Refining a nanobody against an archaeal PIN domain protein

The target is a PIN domain-containing protein from Archaea: MIAIDASALACFLLKEEGWREVGEALKEGALSPDLVLKEVSNAILKRFRRGEMSKEEVDAALQALSALTGRALKVEEETKYVEEAIKVAMDRGLTVFDAVYIVFSKGKNLRLMTADDRQAKAASEEGVEVRLIQAKR

The starting binder is a nanobody, numbered sequentially along its chain: QVQLVESGGGLVQAGGSLRLSCAASGFDSDDYFVAWYRQAPGKEREWVAAIIALFDVTKYADSVKGRFTISRDNAKNTVYLQMNSLKPEDTAVYYCYVWGLGSYWGQGTQVTVSA

Computed backbone of the complex, before any changes:
Amino acid sequence: MIAIDASALACFLLKEEGWREVGEALKEGALSPDLVLKEVSNAILKRFRRGEMSKEEVDAALQALSALTGRALKVEEETKYVEEAIKVAMDRGLTVFDAVYIVFSKGKNLRLMTADDRQAKAASEEGVEVRLIQAKR
Amino acid sequence: QVQLVESGGGLVQAGGSLRLSCAASGFDSDDYFVAWYRQAPGKEREWVAAIIALFDVTKYADSVKGRFTISRDNAKNTVYLQMNSLKPEDTAVYYCYVWGLGSYWGQGTQVTVSA
């Protein structure tokens, strides 16, 4: 069981480098604040608007996200984490959105899987064990 | 190179059943999204059903829930669409769609449901 943020979940759905590692973690079960669904959907929309995805690819990504939710990916309401997340965001120079994943991971006593280097650094500084998905050479 | 071959279409009476097959070749991975789409004459292509191979997770359009079942046979690298209780409204060309490192479409197979 691992906590996952939007960067890692998008990495899986969009088949970015390292996506298989995220897929293996999802097979073991993943938790996230429900904010993750909004953030991943917005990442997909941005790619579509930039011409990087066809309409059919957008549809496929959204269907996959929907199919995973409630099964391999379980989500919880983010609202009870917001007050602590604001404090972490101030301390670490993060958005509240990014800080919610860190506070969630800490409260669940779970590692945080992320594909974002800044998120990984901030989580480690908050005492959260991190599994960073990296493109490598 | 990726190739997708649909089969199993045909003419059937309303209430009948058909099983479509999508045989895939050229994939290096079984971690792919597979979907069936359909397109009736004069209409836009619409999504019907999908399977995420890695998790055996399936999803269906509301218009086909309870009647259609998508499944996979990894040994044959083939995805199936079992279509039961067919209605004239199901008449369309059915396309297999695979999304992995790229997007791939089959040529389509005609399904015709007569009243």

All structures here are computed rather than measured, and each change in binding reflects how a prediction rates that variant's interface.

We begin with Val57Leu + Trp99Leu in the binder. Val57, in CDR2, rests on the target's Ala67 and Arg71, while Trp99, in CDR3, covers its Leu13, Leu14, Glu57, Ala60 and Ala61. Computed binding goes up, and this becomes the incumbent, our best design so far. Leu57 now meets Leu68 and Arg71, Leu99 keeps only the alanines, and the binder's Tyr32 gains Lys15 and Trp19. Better hydrophobic packing at 57 may help, though we cannot separate the substitutions.

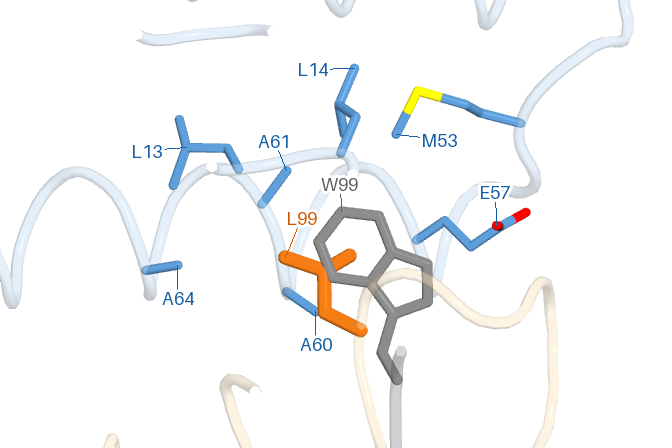
Trp99Leu near the target's Leu13, Leu14, Glu57, Ala60 and Ala61, with the old side chain gray, the new one orange and target residues blue. These views use one predicted model apiece and draw its polar contacts as dashes; a bond that most other predictions lack is treated as absent in the text.

Next comes Leu54Tyr + Tyr97His. Leu54, in CDR2, leans on the target's Lys27, and Tyr97, in CDR3, on its Glu57 and Ala60. Computed binding goes down, so we keep the incumbent. Tyr54 adds Gly23 and a hydrogen bond to Glu24, but His97 only grazes the old partners. Lost packing at 97 may outweigh the new bond.

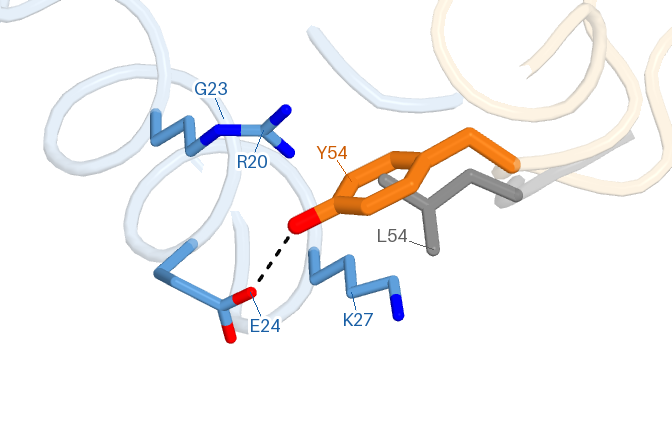
Leu54Tyr beside the target's Gly23, Glu24 and Lys27.

The third trial is Phe33Val + Phe55Leu. Phe33, in CDR1, lies across the target's Ala60, Gln63 and Ala64; Phe55, in CDR2, sits among its Phe12, Leu26, Lys27 and Leu68. Up goes computed binding, and both substitutions stay. Val33 touches just Ala64, Leu55 keeps all its predecessor's partners, and the binder's Thr58 gains a backbone hydrogen bond with Arg71. Smaller side chains perhaps let the loops settle more comfortably against the helices.

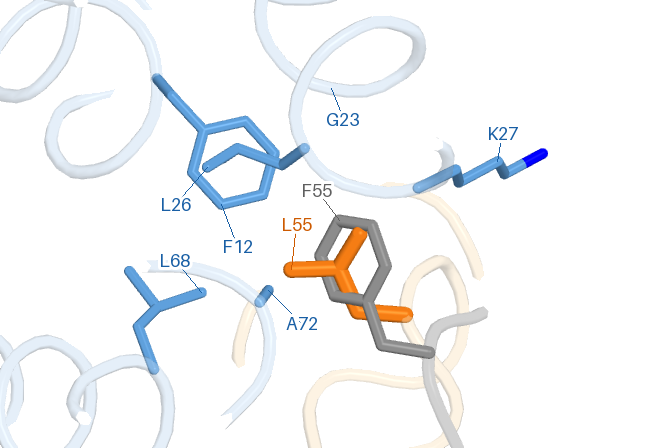
Phe55Leu among the target's Phe12, Leu26, Lys27 and Leu68.

Now take Leu55Tyr + Thr58Ser, which changes the leucine in that largely hydrophobic patch and the threonine bonded to the target's Arg71. Computed binding goes down sharply, and the pair is discarded. The prediction cannot place this binder reliably, so we have no contacts to read. One suspicion is that the patch has no room for tyrosine's hydroxyl.

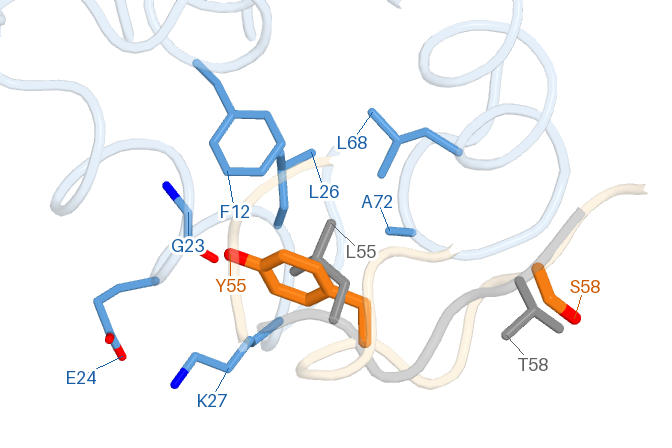
Leu55Tyr + Thr58Ser, with the target's Phe12, Leu26, Lys27 and Leu68 drawn.

The fifth trial combines Ile52Val + Thr58Ser + Leu99Tyr + Gly102Ser. In CDR2, Ile52 touches the target's Ala64 and Leu68, and Thr58 bonds to its Arg71. In CDR3, Leu99 meets Glu57, Ala60 and Ala61, and Gly102 brushes Glu57. We get a new incumbent, as computed binding goes up. Val52 contacts Phe12 and Ala64, Ser58 keeps the bond, and Ser102 has no lasting partner. Tyr99 adds Met53 and a hydrogen bond to the Leu13 backbone, an attractive explanation, though untested alone. Since Ser58 is tolerated, suspicion for the previous trial falls on Tyr55.

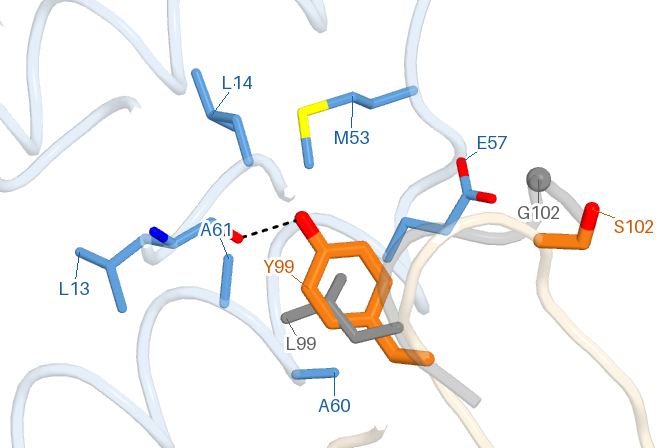
Leu99Tyr + Gly102Ser, with the target's Leu13, Met53, Glu57, Ala60 and Ala61.

With Asp30Leu + Leu101Arg we move to the edges, where Asp30 in CDR1 skims the target's Trp19 and Leu101 in CDR3 skims its Lys15. Computed binding goes down, and the incumbent stands. Leu30 finds no stable contact, Arg101 remains marginal, and the binder's Lys59 loses Ala67. Removing a negative charge near the target's Arg20 may be the cost.

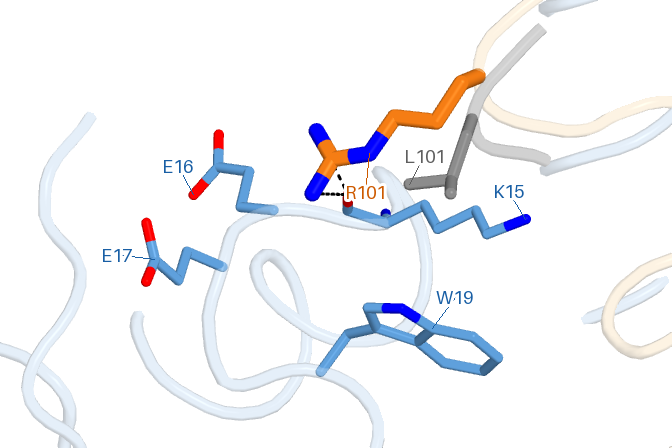
Leu101Arg near the target's Lys15, Glu16, Glu17 and Trp19.

Gly100Asp + Ser103Gly falls entirely within CDR3. Gly100 hardly reaches the target's Lys15, whereas Ser103 packs against its Glu57 and hydrogen-bonds to it. The pair sends computed binding a long way down and is dropped. Gly103 loses that hold, and Asp100 brings a negative charge close to Glu57. The glutamate has traded a hydrogen bond donor for a like charge, and both changes plausibly hurt.

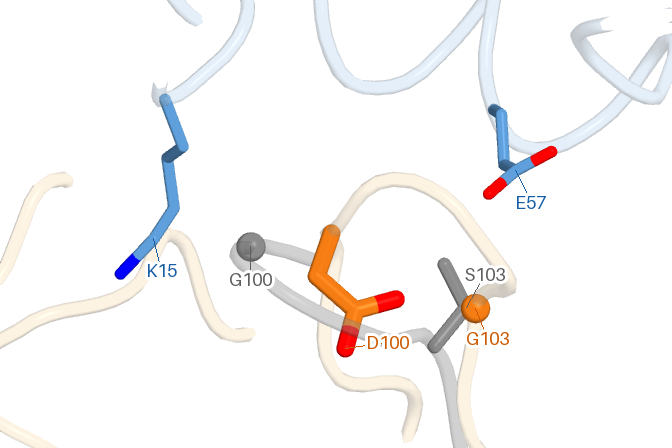
Gly100Asp + Ser103Gly beside the target's Lys15 and Glu57.

The eighth trial is Leu54Val + Ser103Thr. By now Leu54 stretches along the target's Trp19, Arg20, Gly23 and Lys27, and Ser103 still holds Glu57. Computed binding goes down steeply, leaving the incumbent in place. No dependable arrangement emerges for the complex. These substitutions look conservative, but both branch close to the backbone, and valine may be too short to span that helix.

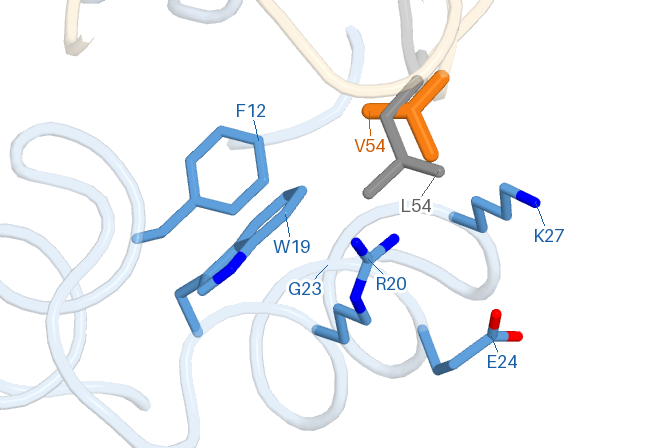
Leu54Val against the target's Trp19, Arg20, Gly23 and Lys27.

Then we have Asp31Gln + Leu57Thr + Ser58Leu + Ser103Met. Asp31, in CDR1, rests on the target's Trp19 and forms a salt bridge with its Arg20. Leu57 contacts Ala67, Leu68 and Arg71, while the serines bond to Arg71 and Glu57, respectively. Again computed binding goes far down, and nothing is kept. The binder's position becomes uncertain. A charge, a hydrophobic side chain and a hydroxyl donor disappear together, so we cannot single out a cause.

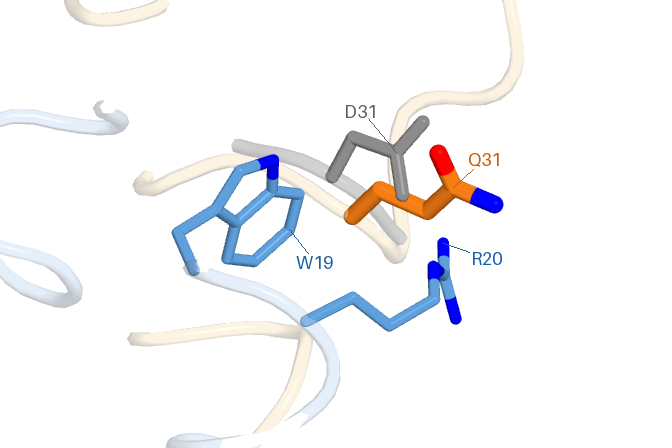
Asp31Gln, laid onto the incumbent's pose, by the target's Trp19 and Arg20.

Consider Val33Tyr + Tyr99Gln. Val33 makes only glancing contact with the target's Ala60 and Ala64. Tyr99 bonds to its Leu13 backbone and covers Met53, Glu57, Ala60 and Ala61. The incumbent survives, because computed binding goes down heavily. Tyr33 spreads over Ala60, Gln63 and Ala64, but Gln99 retains only Glu57. A flexible polar chain is probably a poor replacement for a ring on this alanine-rich surface.

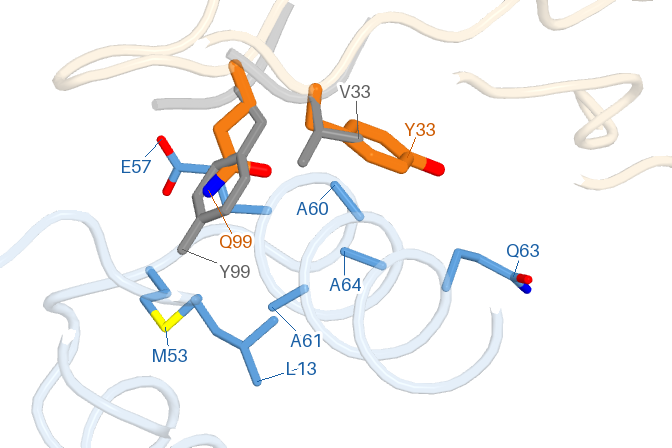
Tyr99Gln + Val33Tyr, with the target's Leu13, Met53, Glu57, Ala60, Gln63 and Ala64.

Asp31Val + Ser103Asn revisits the aspartate on the target's Trp19 and Arg20 and the serine on its Glu57. Computed binding goes down, and we pass on it. Val31 holds nothing consistently, although the binder's Asp30 now pairs with Arg20. Asn103 hydrogen-bonds to both Glu57 and Lys15. Losing Asp31's contacts may be responsible, or asparagine may fit less well than its bonds suggest.

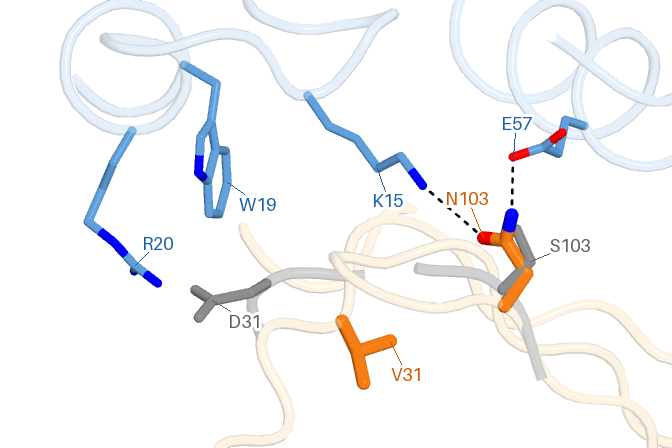
Ser103Asn + Asp31Val, with the target's Lys15, Trp19, Arg20 and Glu57.

The twelfth trial is Ser29Leu + Leu101Arg. Ser29, in CDR1, has no regular partner on the target, and Leu101 only brushes its Lys15. This time computed binding goes up, and the variant becomes the incumbent. Leu29 stays off the target and Arg101 remains peripheral, so the contacts do not explain the gain. Arg101 being acceptable here does point toward Asp30Leu as the problem in the sixth trial.

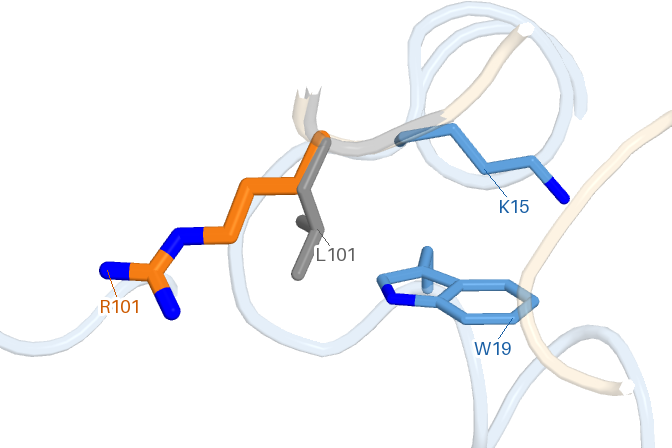
Leu101Arg near the target's Lys15 and Trp19.

In Tyr99Phe + Ser103Asn, the outgoing residues both contact the target's Glu57; Ser103 bonds to it, and Tyr99 bonds to the Leu13 backbone. Computed binding goes down, so neither is adopted. Phe99 preserves the packing but cannot make the hydrogen bond, and the binder's Tyr97 loses its own bond to the Glu57 backbone. Asn103 still holds Glu57. The tyrosine hydroxyl probably matters, though Asn103 has now appeared in both this decline and an earlier one.

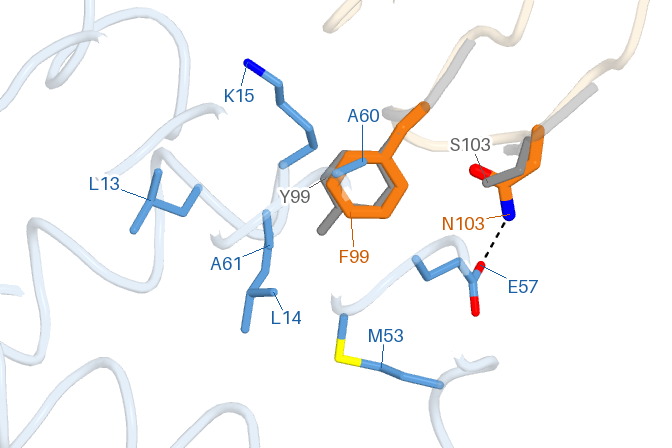
Tyr99Phe + Ser103Asn beside the target's Leu13, Met53, Glu57, Ala60 and Ala61.

Next is Asp30Gln + Asp31Gln + Leu55Trp + Tyr99Trp. Both aspartates form salt bridges with the target's Arg20, Leu55 fills the patch around its Phe12 and Leu68, and Tyr99 reaches its Leu13. Computed binding goes down a great deal, and the set is rejected. We get no trustworthy placement. Neutralizing the aspartates and crowding position 55 are both plausible causes; tryptophan at 99 was at least accommodated in the starting design.

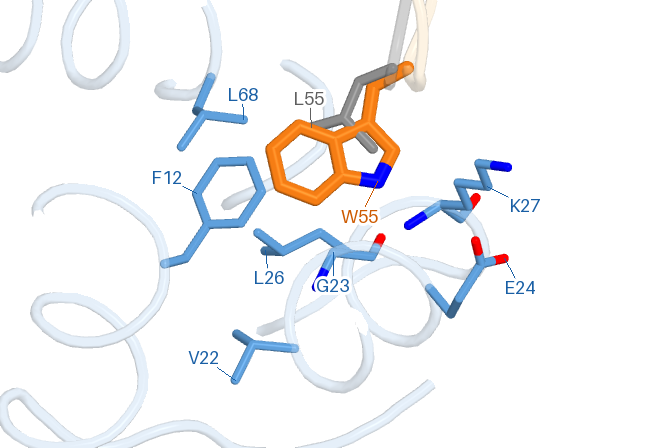
Leu55Trp, laid onto the incumbent's pose, among the target's Phe12, Leu26, Lys27 and Leu68.

Leu57Tyr + Tyr99Leu replaces the leucine on the target's Ala67, Leu68 and Arg71, and the tyrosine between its Leu13 and Ala61. Down goes computed binding, by a wide margin, and the incumbent holds. The complex is too uncertain to inspect. Leu99 served in earlier incumbents, so bulk at 57 may be the greater problem, compounded by losing the tyrosine's hydrogen bond.

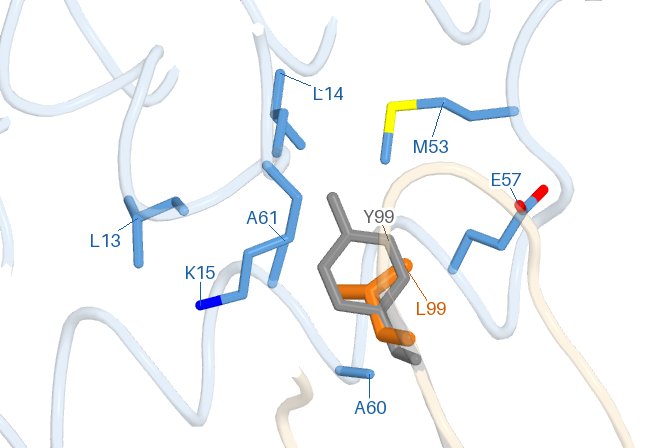
Tyr99Leu near the target's Leu13, Met53, Glu57, Ala60 and Ala61.

Val33Tyr + Gly100Asp changes residues with only slight contacts, Val33 with the target's Ala60 and Ala64, Gly100 with its Lys15. Computed binding goes down markedly, and we keep neither. Tyr33 again covers Ala60, Gln63 and Ala64, while Asp100 finds no steady partner. The binder's Tyr97 and Tyr99 both lose their hydrogen bonds to the target's backbone, suggesting that either newcomer could be displacing CDR3.

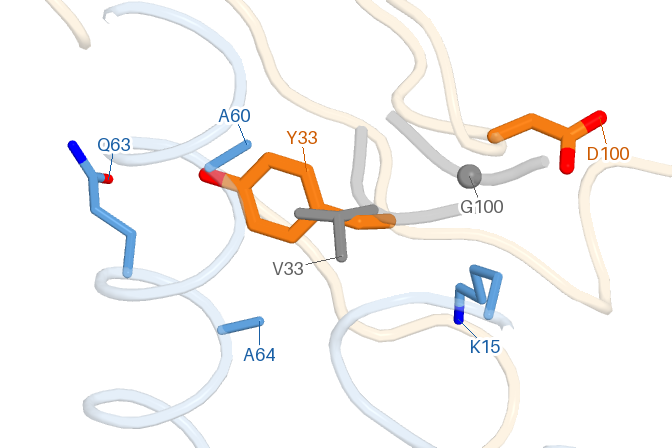
Val33Tyr + Gly100Asp, with the target's Lys15, Ala60, Gln63 and Ala64.

We come to Leu54Tyr + Tyr97Asn. Leu54 lies along the target's helix from Trp19 to Lys27; Tyr97 rests on its Glu56 and bonds to the Glu57 backbone. Computed binding goes well down, and the incumbent is unchanged. Tyr54 again bonds to Glu24 and also reaches Phe12, but Asn97 comes away from the target. As in the second trial, losing Tyr97 is a likely cause, although Tyr54 is never tested without that loss.

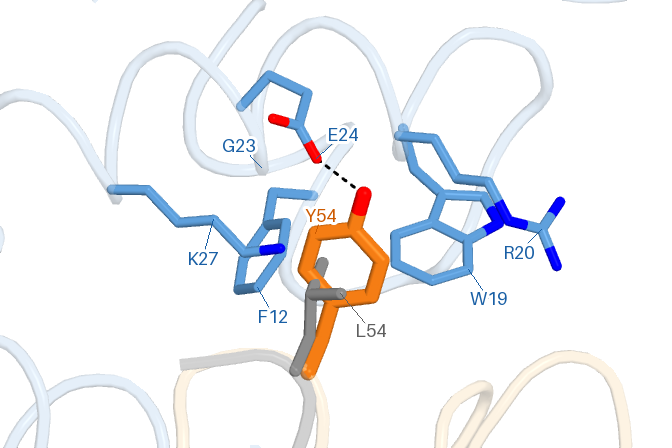
Leu54Tyr beside the target's Phe12, Trp19, Gly23, Glu24 and Lys27.

The best design overall is therefore the one from the twelfth trial, with a confidently predicted interface and computed binding far above the start. It carries Ser29Leu + Phe33Val + Ile52Val + Phe55Leu + Val57Leu + Thr58Ser + Trp99Tyr + Leu101Arg + Gly102Ser.

Its sequence is: QVQLVESGGGLVQAGGSLRLSCAASGFDLDDYVVAWYRQAPGKEREWVAAIVALLDLSKYADSVKGRFTISRDNAKNTVYLQMNSLKPEDTAVYYCYVYGRSSYWGQGTQVTVSA

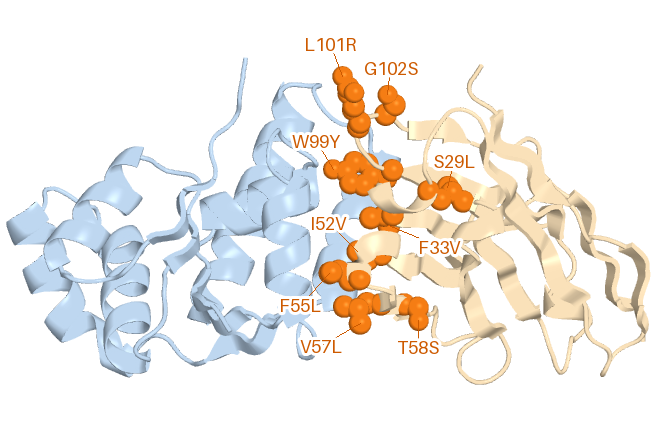
The whole final complex, with the target pale blue, the binder pale orange and side chains that differ from the start as orange spheres.

So what does this target want? The predictions favor medium-sized aliphatic side chains in CDR2: Val52, Leu54, Leu55 and Leu57, covering the target's surface around Phe12, Trp19, Leu26 and Leu68. In CDR1 they favor Asp30 and Asp31 facing its Arg20, and a small residue at 33. In CDR3 they favor Tyr97 and Tyr99, which combine packing with hydrogen bonds to the target's backbone, and Ser103 as a small donor to its Glu57.

They disfavor tyrosine at 33, 55 or 57, tryptophan at 55, aspartate at 100, and removing the CDR1 charges or CDR3 tyrosines. Every substitution came with others, so these preferences are inferences, but the pattern is consistent: extra contacts from one larger side chain do not make up for losing the established ones elsewhere.